Client: How does a binder grip a surface where greasy proline, methionine and valine side chains lie among serines, glutamines and charged groups? That is the problem posed by this HTH arsR-type domain-containing protein from Micrococcaceae.

The target sequence is: MAIGLMGNRARVDILRRLSMLGPSTIGRLQAAVDISRPSLNRHLDFLAEAGLVQTDPPAGMRHGKDVVYMVQSSRVRELTQEYISYVEGL

The starting nanobody is: QVQLVETGGGLVQAGGSLRLSCAASGNISRIEWMGWFRQAPGKQRELVAAITSGGSINYADSVKGRFTISRDNTKGSVYLQMNSLKPEDTAVYYCAANIYTSSGPGYIYWGRGTQVTVSS

In silico complex, binder last:
Amino acid sequence: MAIGLMGNRARVDILRRLSMLGPSTIGRLQAAVDISRPSLNRHLDFLAEAGLVQTDPPAGMRHGKDVVYMVQSSRVRELTQEYISYVEGL
Amino acid sequence: QVQLVETGGGLVQAGGSLRLSCAASGNISRIEWMGWFRQAPGKQRELVAAITSGGSINYADSVKGRFTISRDNTKGSVYLQMNSLKPEDTAVYYCAANIYTSSGPGYIYWGRGTQVTVSS
């Protein structure tokens, strides 16, 4: 998980931008990143499934259009520590 | 444990104003952002406004120019000044925040909500 995340620049850039913006719809986030809408959707789905991004409404309950994305900072910190440990042979 | 408590909801006539307040309490070391969401009966909850520790502010299009979010970093409080209220603003308003405690990672916390009812 951590290696797949840290090795993907687009996913890291999305997390960085979303952290700087706070809770955001995909439209607001897309204005801040240079990523096509289809690619952004796929990365956000990955990040949400991995628990790195929380959505409102939750996954599987999407009848409306305006899903709000929020970084789960605790999970990001946890994965970063896992990555460091892996790199150090721990 | 962290708690978010909303106050200031109530009944108001269309065109009126309300000011919502939310205070965070508990073992808090840092608040990354605070904001307001709302949910009308039978509708999906939506973001109304949020403000980050860096000062970035986000408003829903439907409230721009009418609502103003602000925060008091010394009190861990966020406020929502709601002017020119419309019946479609009727909803339960929830405070939310991304809060770090001194002993652990940051989590997203939610208040119990406060009712705002705008009569025509």

Consultant: It has to cover the nonpolar patches while giving any polar group it buries a partner to replace water. Everything I say about binding is inferred from computed structures, with nothing measured. Numbering is sequential along each chain, not by an antibody scheme.

Client: Take the starting design as the running best. What do W33->I in CDR1 and Y100->D in CDR3 do to it?

Consultant: They are predicted to weaken binding greatly. W33 covers target P23 and M70, and Y100 leans on target S73 and hydrogen-bonds to it. The variant has no reliable placement; losing both broad rings may be why, but their shares cannot be separated.

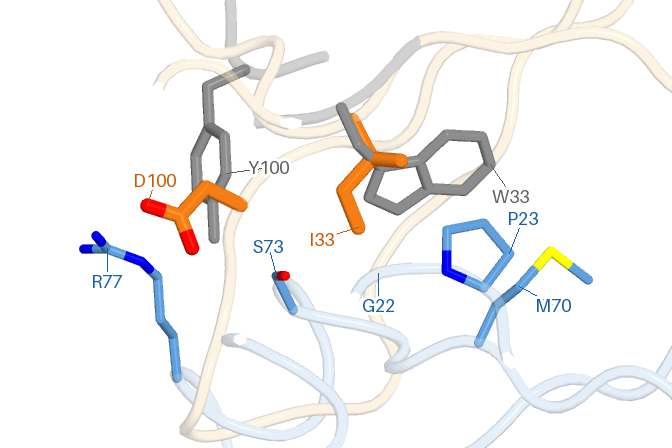
W33->I and Y100->D laid onto the earlier pose near target P23, M70 and S73, with old side chains gray, new ones orange and target residues blue. In every panel, a dashed line is a polar contact in that particular model; the description keeps to bonds found in a majority of the models.

Client: What about G106->S with Y107->D, both in CDR3?

Consultant: This pair is expected to enhance affinity, and it becomes the running best. Originally G106 bonds to target S74 through its backbone, and Y107 rests against that serine. Now S106 hydrogen-bonds to target Q54 and Q72, while D107 bonds to target Q72, S73 and S74. Binder Y100 loses its bond to target S73 and binder P105 leaves target S74, but the wider polar network plausibly outweighs that.

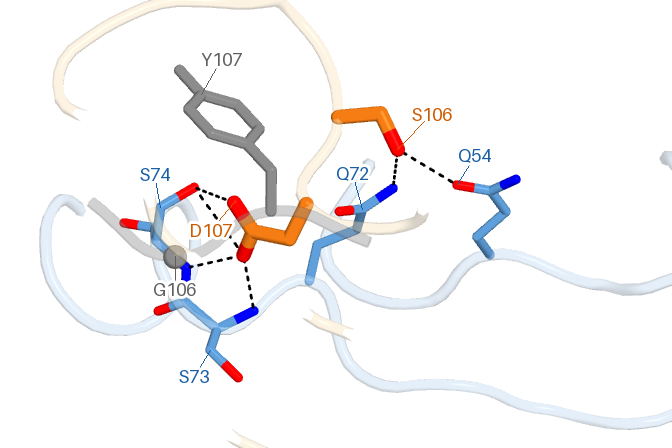
G106->S and Y107->D beside target Q54, Q72, S73 and S74.

Client: Suppose A50->V in CDR2 accompanies S106->R.

Consultant: Predicted binding is reduced. Valine meets target P23 just as alanine does, but R106 finds no lasting partner in place of the serine's bonds to target Q54 and Q72. That loss is the visible suspect, though the valine may contribute.

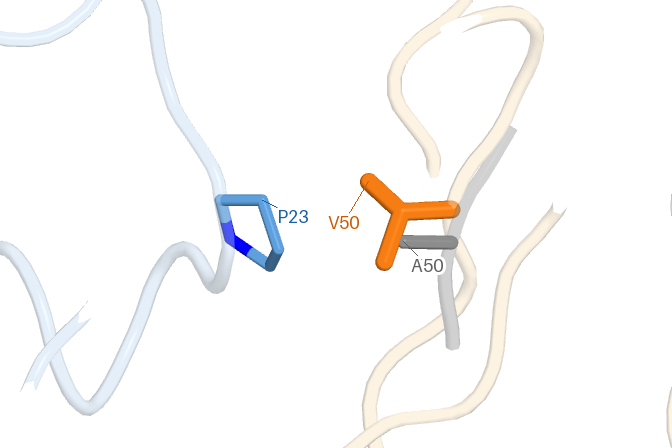
A50->V next to target P23.

Client: How do T52->R in CDR2, Y100->N and D107->N fare?

Consultant: They are predicted to destabilize the complex severely. In the running best, T52 skims target M20, L21 and G22, Y100 lies against target S74 and R77, and D107 bonds along target Q72 to S74. The variant cannot be placed with confidence, so added bulk, a missing ring and a lost charge all remain candidates.

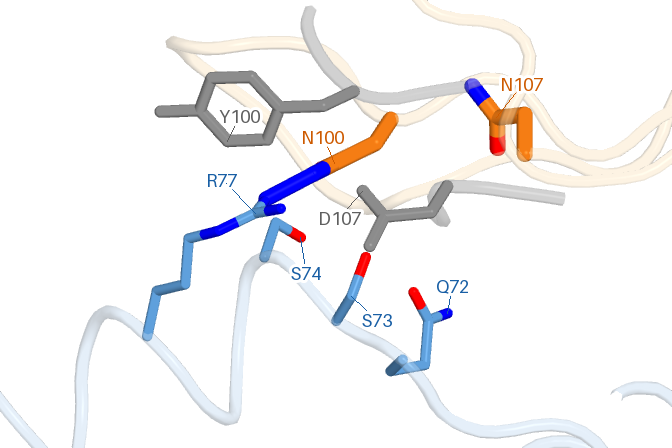
D107->N and Y100->N near target Q72, S73, S74 and R77.

Client: And S106->G together with D107->R?

Consultant: That variant is expected to be a weaker binder. Some starting contacts return: G106 pairs backbones with target S74, binder Y100 bonds to target S73, and binder P105 meets target S74. However, the bonds of S106 and D107 vanish, and R107 holds nothing consistently. Short polar groups seem to suit this stretch better.

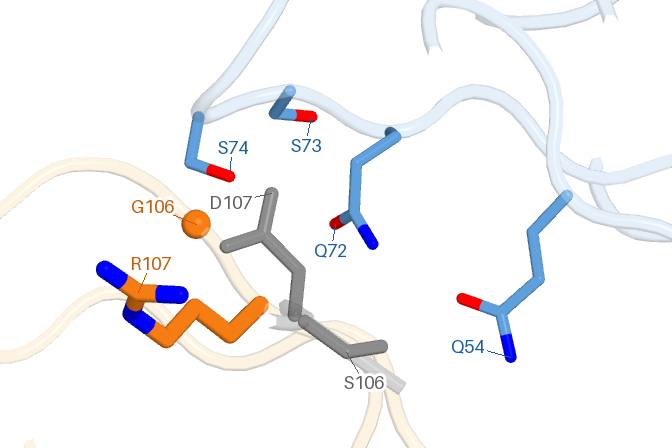
D107->R and S106->G beside target Q54, Q72, S73 and S74.

Client: What happens with A50->I and N58->I in CDR2, plus Y100->H?

Consultant: They are expected to reduce affinity sharply, and no trustworthy arrangement emerges. N58 normally hydrogen-bonds to target R28 and the backbone of target P23, which an isoleucine side chain cannot do. More bulk at binder 50, beside that proline, and a smaller ring at binder 100, beside target S74 and R77, could also matter.

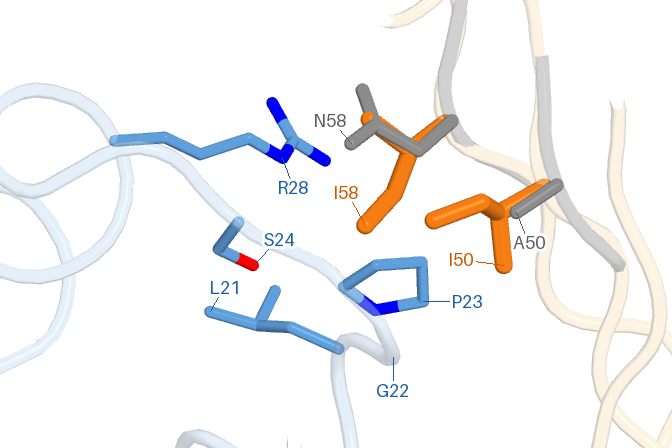
N58->I and A50->I laid onto the earlier pose near target G22, P23 and R28.

Client: Consider E32->Y in CDR1 with A50->F.

Consultant: Predicted binding is much reduced, despite new contacts. Where E32 only grazes target S73, Y32 lies against it and bonds to target R77. F50 spreads from target P23 onto L21 and G22. Meanwhile binder N58 loses its bond to the target P23 backbone, and binder D107 its bond to the target S74 side chain. The larger rings may push the partners out of register.

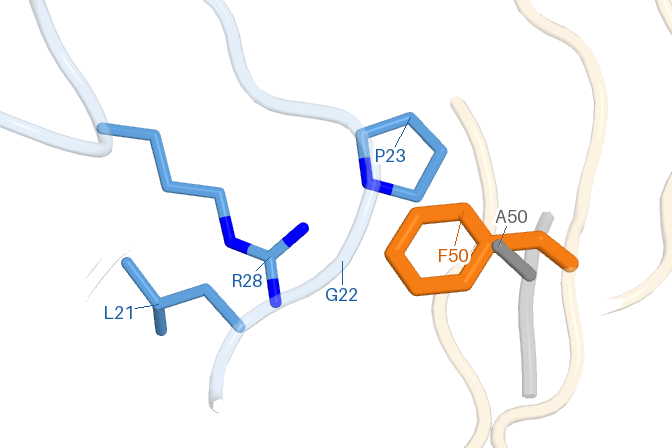
A50->F against target L21, G22 and P23.

Client: What of G104->L and P105->Y in CDR3?

Consultant: They are predicted to strengthen binding, and both carry forward into the running best. Neither old residue holds the target steadily, and the new ones merely brush target S74. Elsewhere, binder S106 now bonds to the side chain and backbone of target S74, and the backbone of binder I57 reaches target R28, while binder D107 gives up its bonds to target S73 and S74. Replacing a flexible glycine and a rigid proline may reshape the loop, so the benefit is probably indirect.

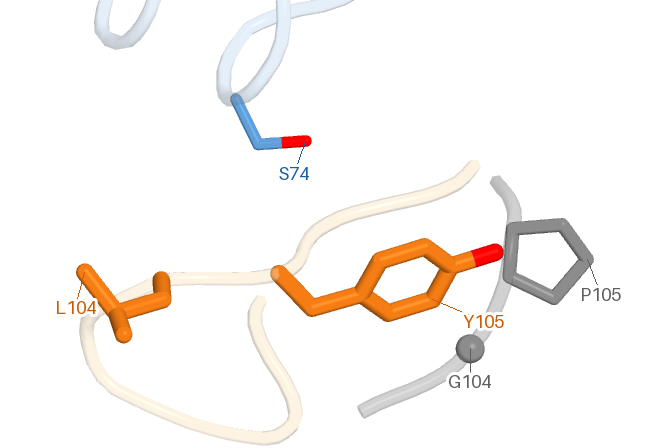
G104->L and P105->Y near target S74, with the old binder laid onto the new pose.

Client: How does E32->R with N58->D compare?

Consultant: It is expected to be a far weaker binder. R32, like the glutamate, stays at the margin, near target S19 and S73. D58 forms a salt bridge with target R28 but lacks the asparagine's bond to the target P23 backbone. Aspartate cannot donate to a backbone carbonyl, which may matter, although R32 could share the blame.

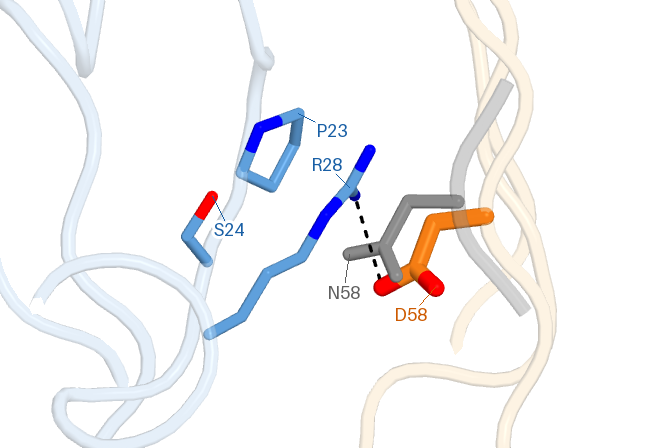
N58->D beside target P23, S24 and R28.

Client: Within CDR3, what do N98->Y and S106->D give?

Consultant: They are predicted to destabilize the complex markedly. N98 hydrogen-bonds to target S73, whereas Y98 bonds to that residue's backbone and to target Q72. D106 gains a salt bridge with target R77 but keeps only part of the serine's bonding to target S74. Binder Y100 leaves target S73 and bonds to R77. These contacts look reasonable and do not explain so large a drop.

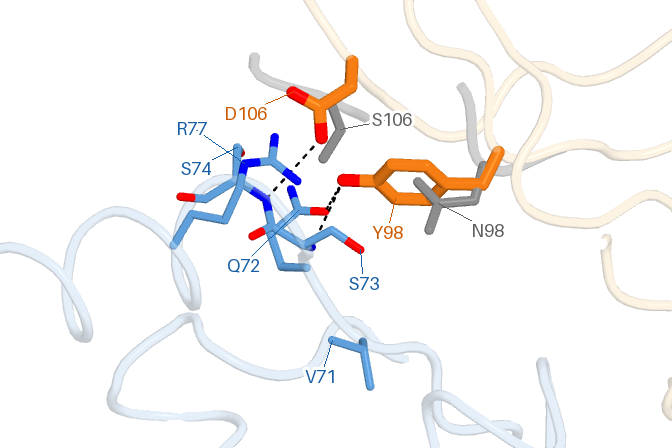
S106->D and N98->Y near target Q72, S73, S74 and R77.

Client: And D107->T with its neighbor I108->G?

Consultant: Predicted binding is greatly reduced, with no dependable pose. D107 by now only skirts target Q54 and Q72, but I108 sits against target Q54 and M70. Glycine removes that nonpolar cover and loosens the backbone, the likelier cause, though the threonine is not ruled out.

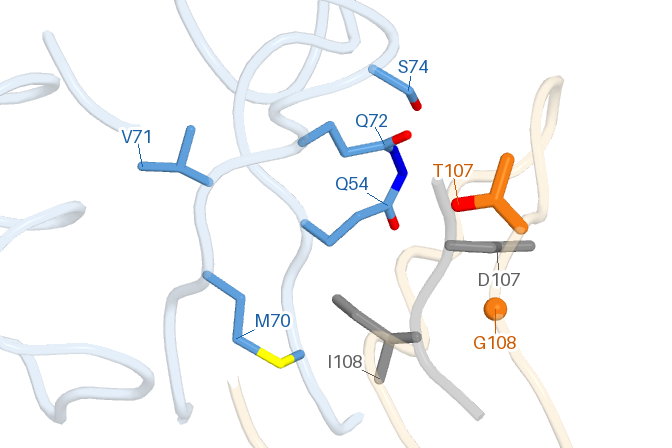
I108->G and D107->T near target Q54, M70 and Q72.

Client: What if A50->G is paired with N58->D?

Consultant: The pair is expected to reduce affinity steeply, and the resulting geometry is uncertain. Glycine removes the methyl group that meets target P23, and aspartate removes the amide that links that residue's backbone with target R28. Both variants carrying D58 fare badly, though neither isolates it.

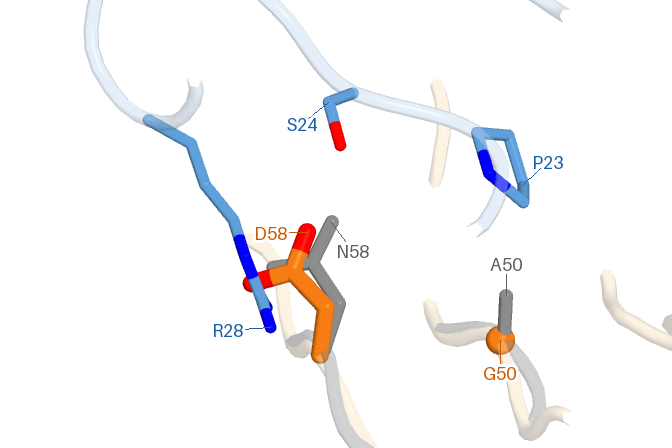
N58->D and A50->G laid onto the earlier pose near target P23, S24 and R28.

Client: How about W33->T, T52->V and N58->W?

Consultant: Together they are predicted to weaken binding drastically, and no credible docking results. Threonine is too small to replace the ring over target P23 and M70, while tryptophan puts bulk where a compact amide bonds to target R28. V52 is a milder change beside target M20 to G22, but the effects are entangled.

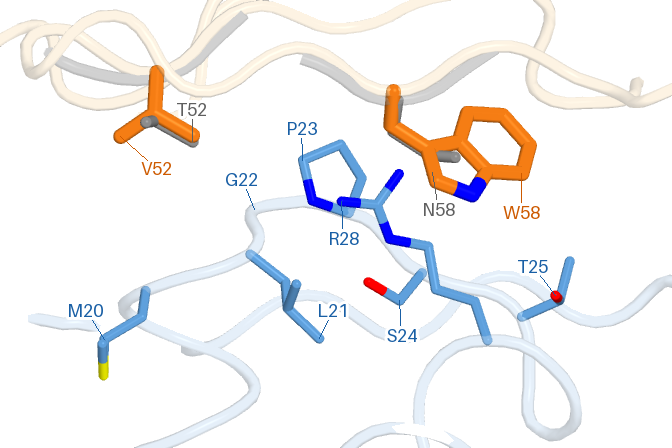
N58->W and T52->V laid onto the earlier pose near target M20, L21, G22, P23 and R28.

Client: What follows from Y105->I, D107->Y and I108->T?

Consultant: The variant is expected to be a much weaker binder. Binder 105 still only brushes target S74, and Y107 loses the aspartate's light contact with target Q54 and Q72. T108 bonds to target Q54 but no longer covers M70, plausibly a poor exchange. The bonds from binder I57 to target R28 and from binder S106 to the target S74 backbone also disappear.

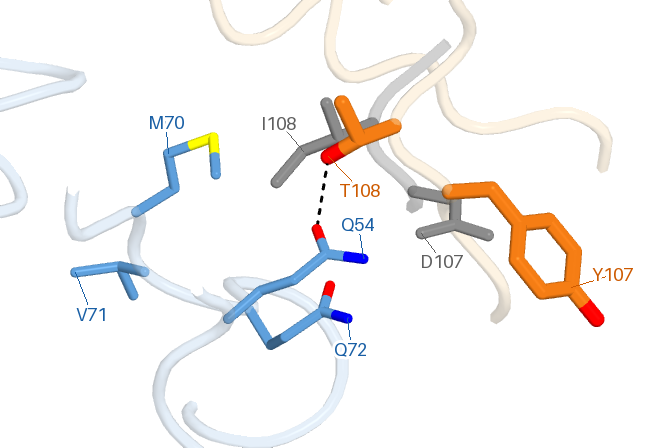
I108->T and D107->Y near target Q54, M70 and Q72.

Client: Then I57->V in CDR2 with S106->F?

Consultant: Predicted binding is strongly reduced. V57 loses the backbone bond to target R28. F106 leans on target S73 and keeps backbone bonds to S74, but has no hydroxyl to continue the serine's side-chain bonding. Either loss could contribute.

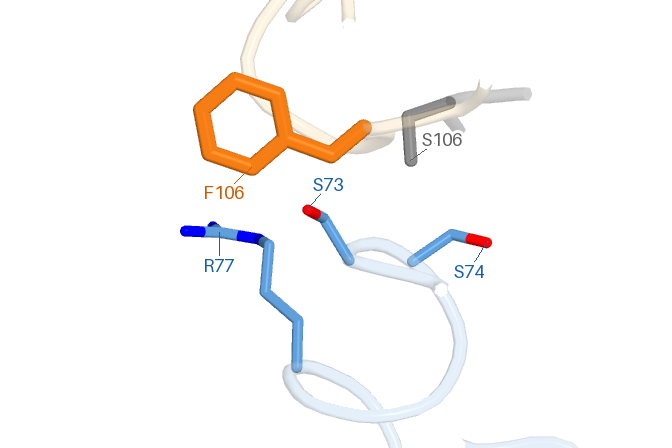
S106->F beside target S73, S74 and R77.

Client: What about T52->G and Y59->N in CDR2, with D107->Y?

Consultant: They are predicted to destabilize the complex substantially. G52 still skims target M20 to G22, and now S19. N59 loses the tyrosine's faint contact with target R28, and Y107 again finds no partner. Binder F37, S53 and N58 gain contacts with target P23, S19 and S24 respectively, so the contacts leave the size of this setback unexplained.

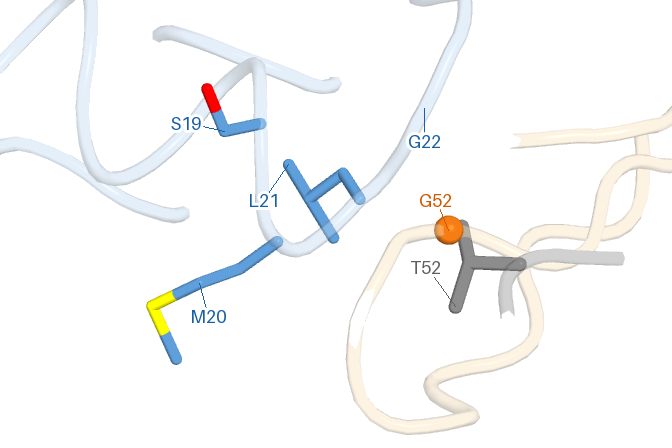
T52->G near target S19, M20, L21 and G22.

Client: How do S103->P and I108->K in CDR3 turn out?

Consultant: They are expected to reduce affinity considerably. Binder 103 stays at the edge of target R77. K108 keeps the isoleucine's contact with target M70 and bonds to target Q54, Q72 and the V71 backbone. Binder N58 gains a bond to target S24, while binder I57 loses its bond to target R28. Stripping water from the lysine may cost more than its bonds repay, or the proline may strain the loop.

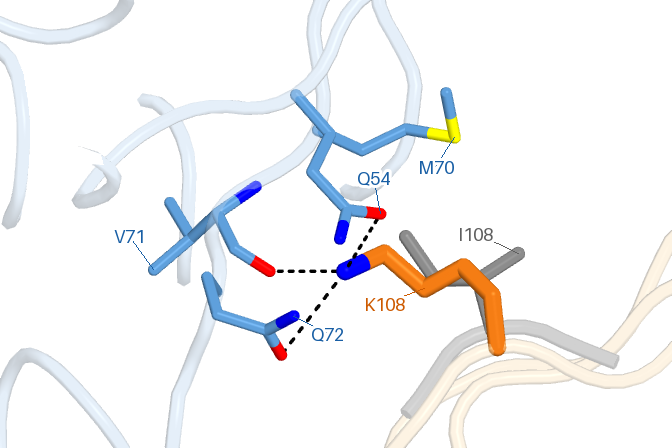
I108->K among target Q54, M70, V71 and Q72.

Client: And Y100->W, L104->A and Y105->F?

Consultant: Predicted binding is improved, and all three enter the running best. Y100 rests on target S73, whereas W100 extends across target S73, S74 and R77. Binder 104 and 105 remain in glancing contact with target S74. The broader ring is the natural explanation, though no variant isolates it.

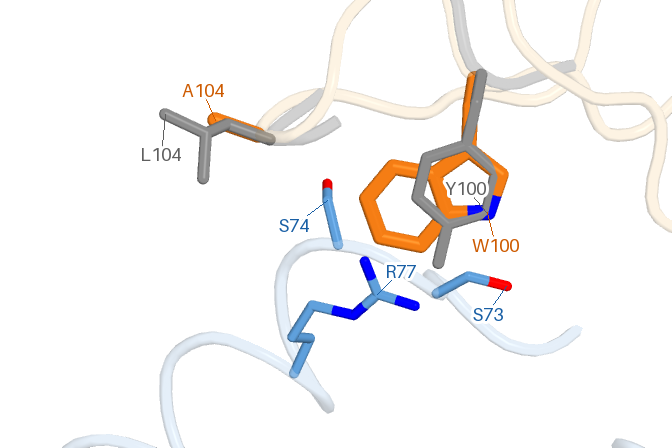
Y100->W and L104->A near target S73, S74 and R77.

Client: What do N98->L, W100->Q and I108->M do?

Consultant: They are predicted to weaken binding by a wide margin. L98 cannot keep the asparagine's bond to target S73, and Q100 trades the ring's coverage for a faint touch on target R77. M108 preserves the contacts with target Q54 and M70. Binder W33 leaves target G22, and binder S106 shifts a bond from target S74 to S73. A salt bridge from binder E32 to target R77 and a bond from binder S56 to the target M20 backbone apparently do not compensate.

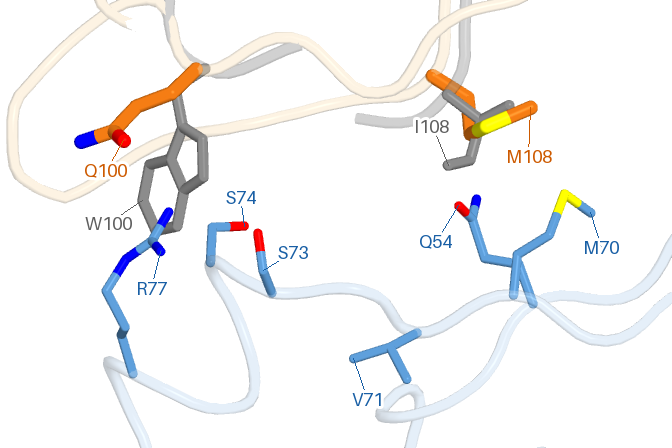
I108->M and W100->Q near target Q54, M70, S73, S74 and R77.

Client: Which design comes out best overall?

Consultant: The one carrying Y100->W, G104->A, P105->F, G106->S and Y107->D relative to the start, all in CDR3. It is expected to be a far stronger binder than the starting nanobody, and its interface is modelled with confidence.

Its sequence is: QVQLVETGGGLVQAGGSLRLSCAASGNISRIEWMGWFRQAPGKQRELVAAITSGGSINYADSVKGRFTISRDNTKGSVYLQMNSLKPEDTAVYYCAANIWTSSAFSDIYWGRGTQVTVSS

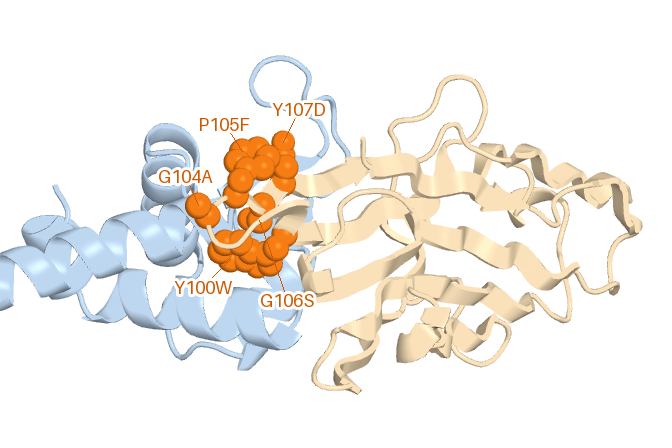
The whole final complex, with the target pale blue, the binder pale orange and side chains that differ from the start as orange spheres.

Client: So what does this target want from a binder?

Consultant: The predictions favor nonpolar cover over target P23, V68 and M70, supplied by binder W33, F37, L47, a small A50 and I108. They favor a broad aromatic ring at binder 100, across target S73, S74 and R77. Around these they favor compact hydrogen-bonding side chains: binder N58 for target R28 and the P23 backbone, N98 for target S73, S106 for target S74 and D107 for target Q72. Binder 104 and 105 seem to matter through loop shape.

In the framework, binder R45 forms a salt bridge with target D56, W110 rests against that aspartate, and Q44 meets target P57, H63 and K65, though no variant tests these positions.

Since every variant combines substitutions, the cautions are inferences. The predictions disfavor shrinking the rings at binder 33 and 100, enlarging or removing the side chain at 50, replacing the amides at 58 and 98, putting long or bulky groups at 106 and 107, and making 108 polar or tiny. An extra salt bridge or hydrogen bond is no assurance of better predicted binding when existing contacts are given up for it.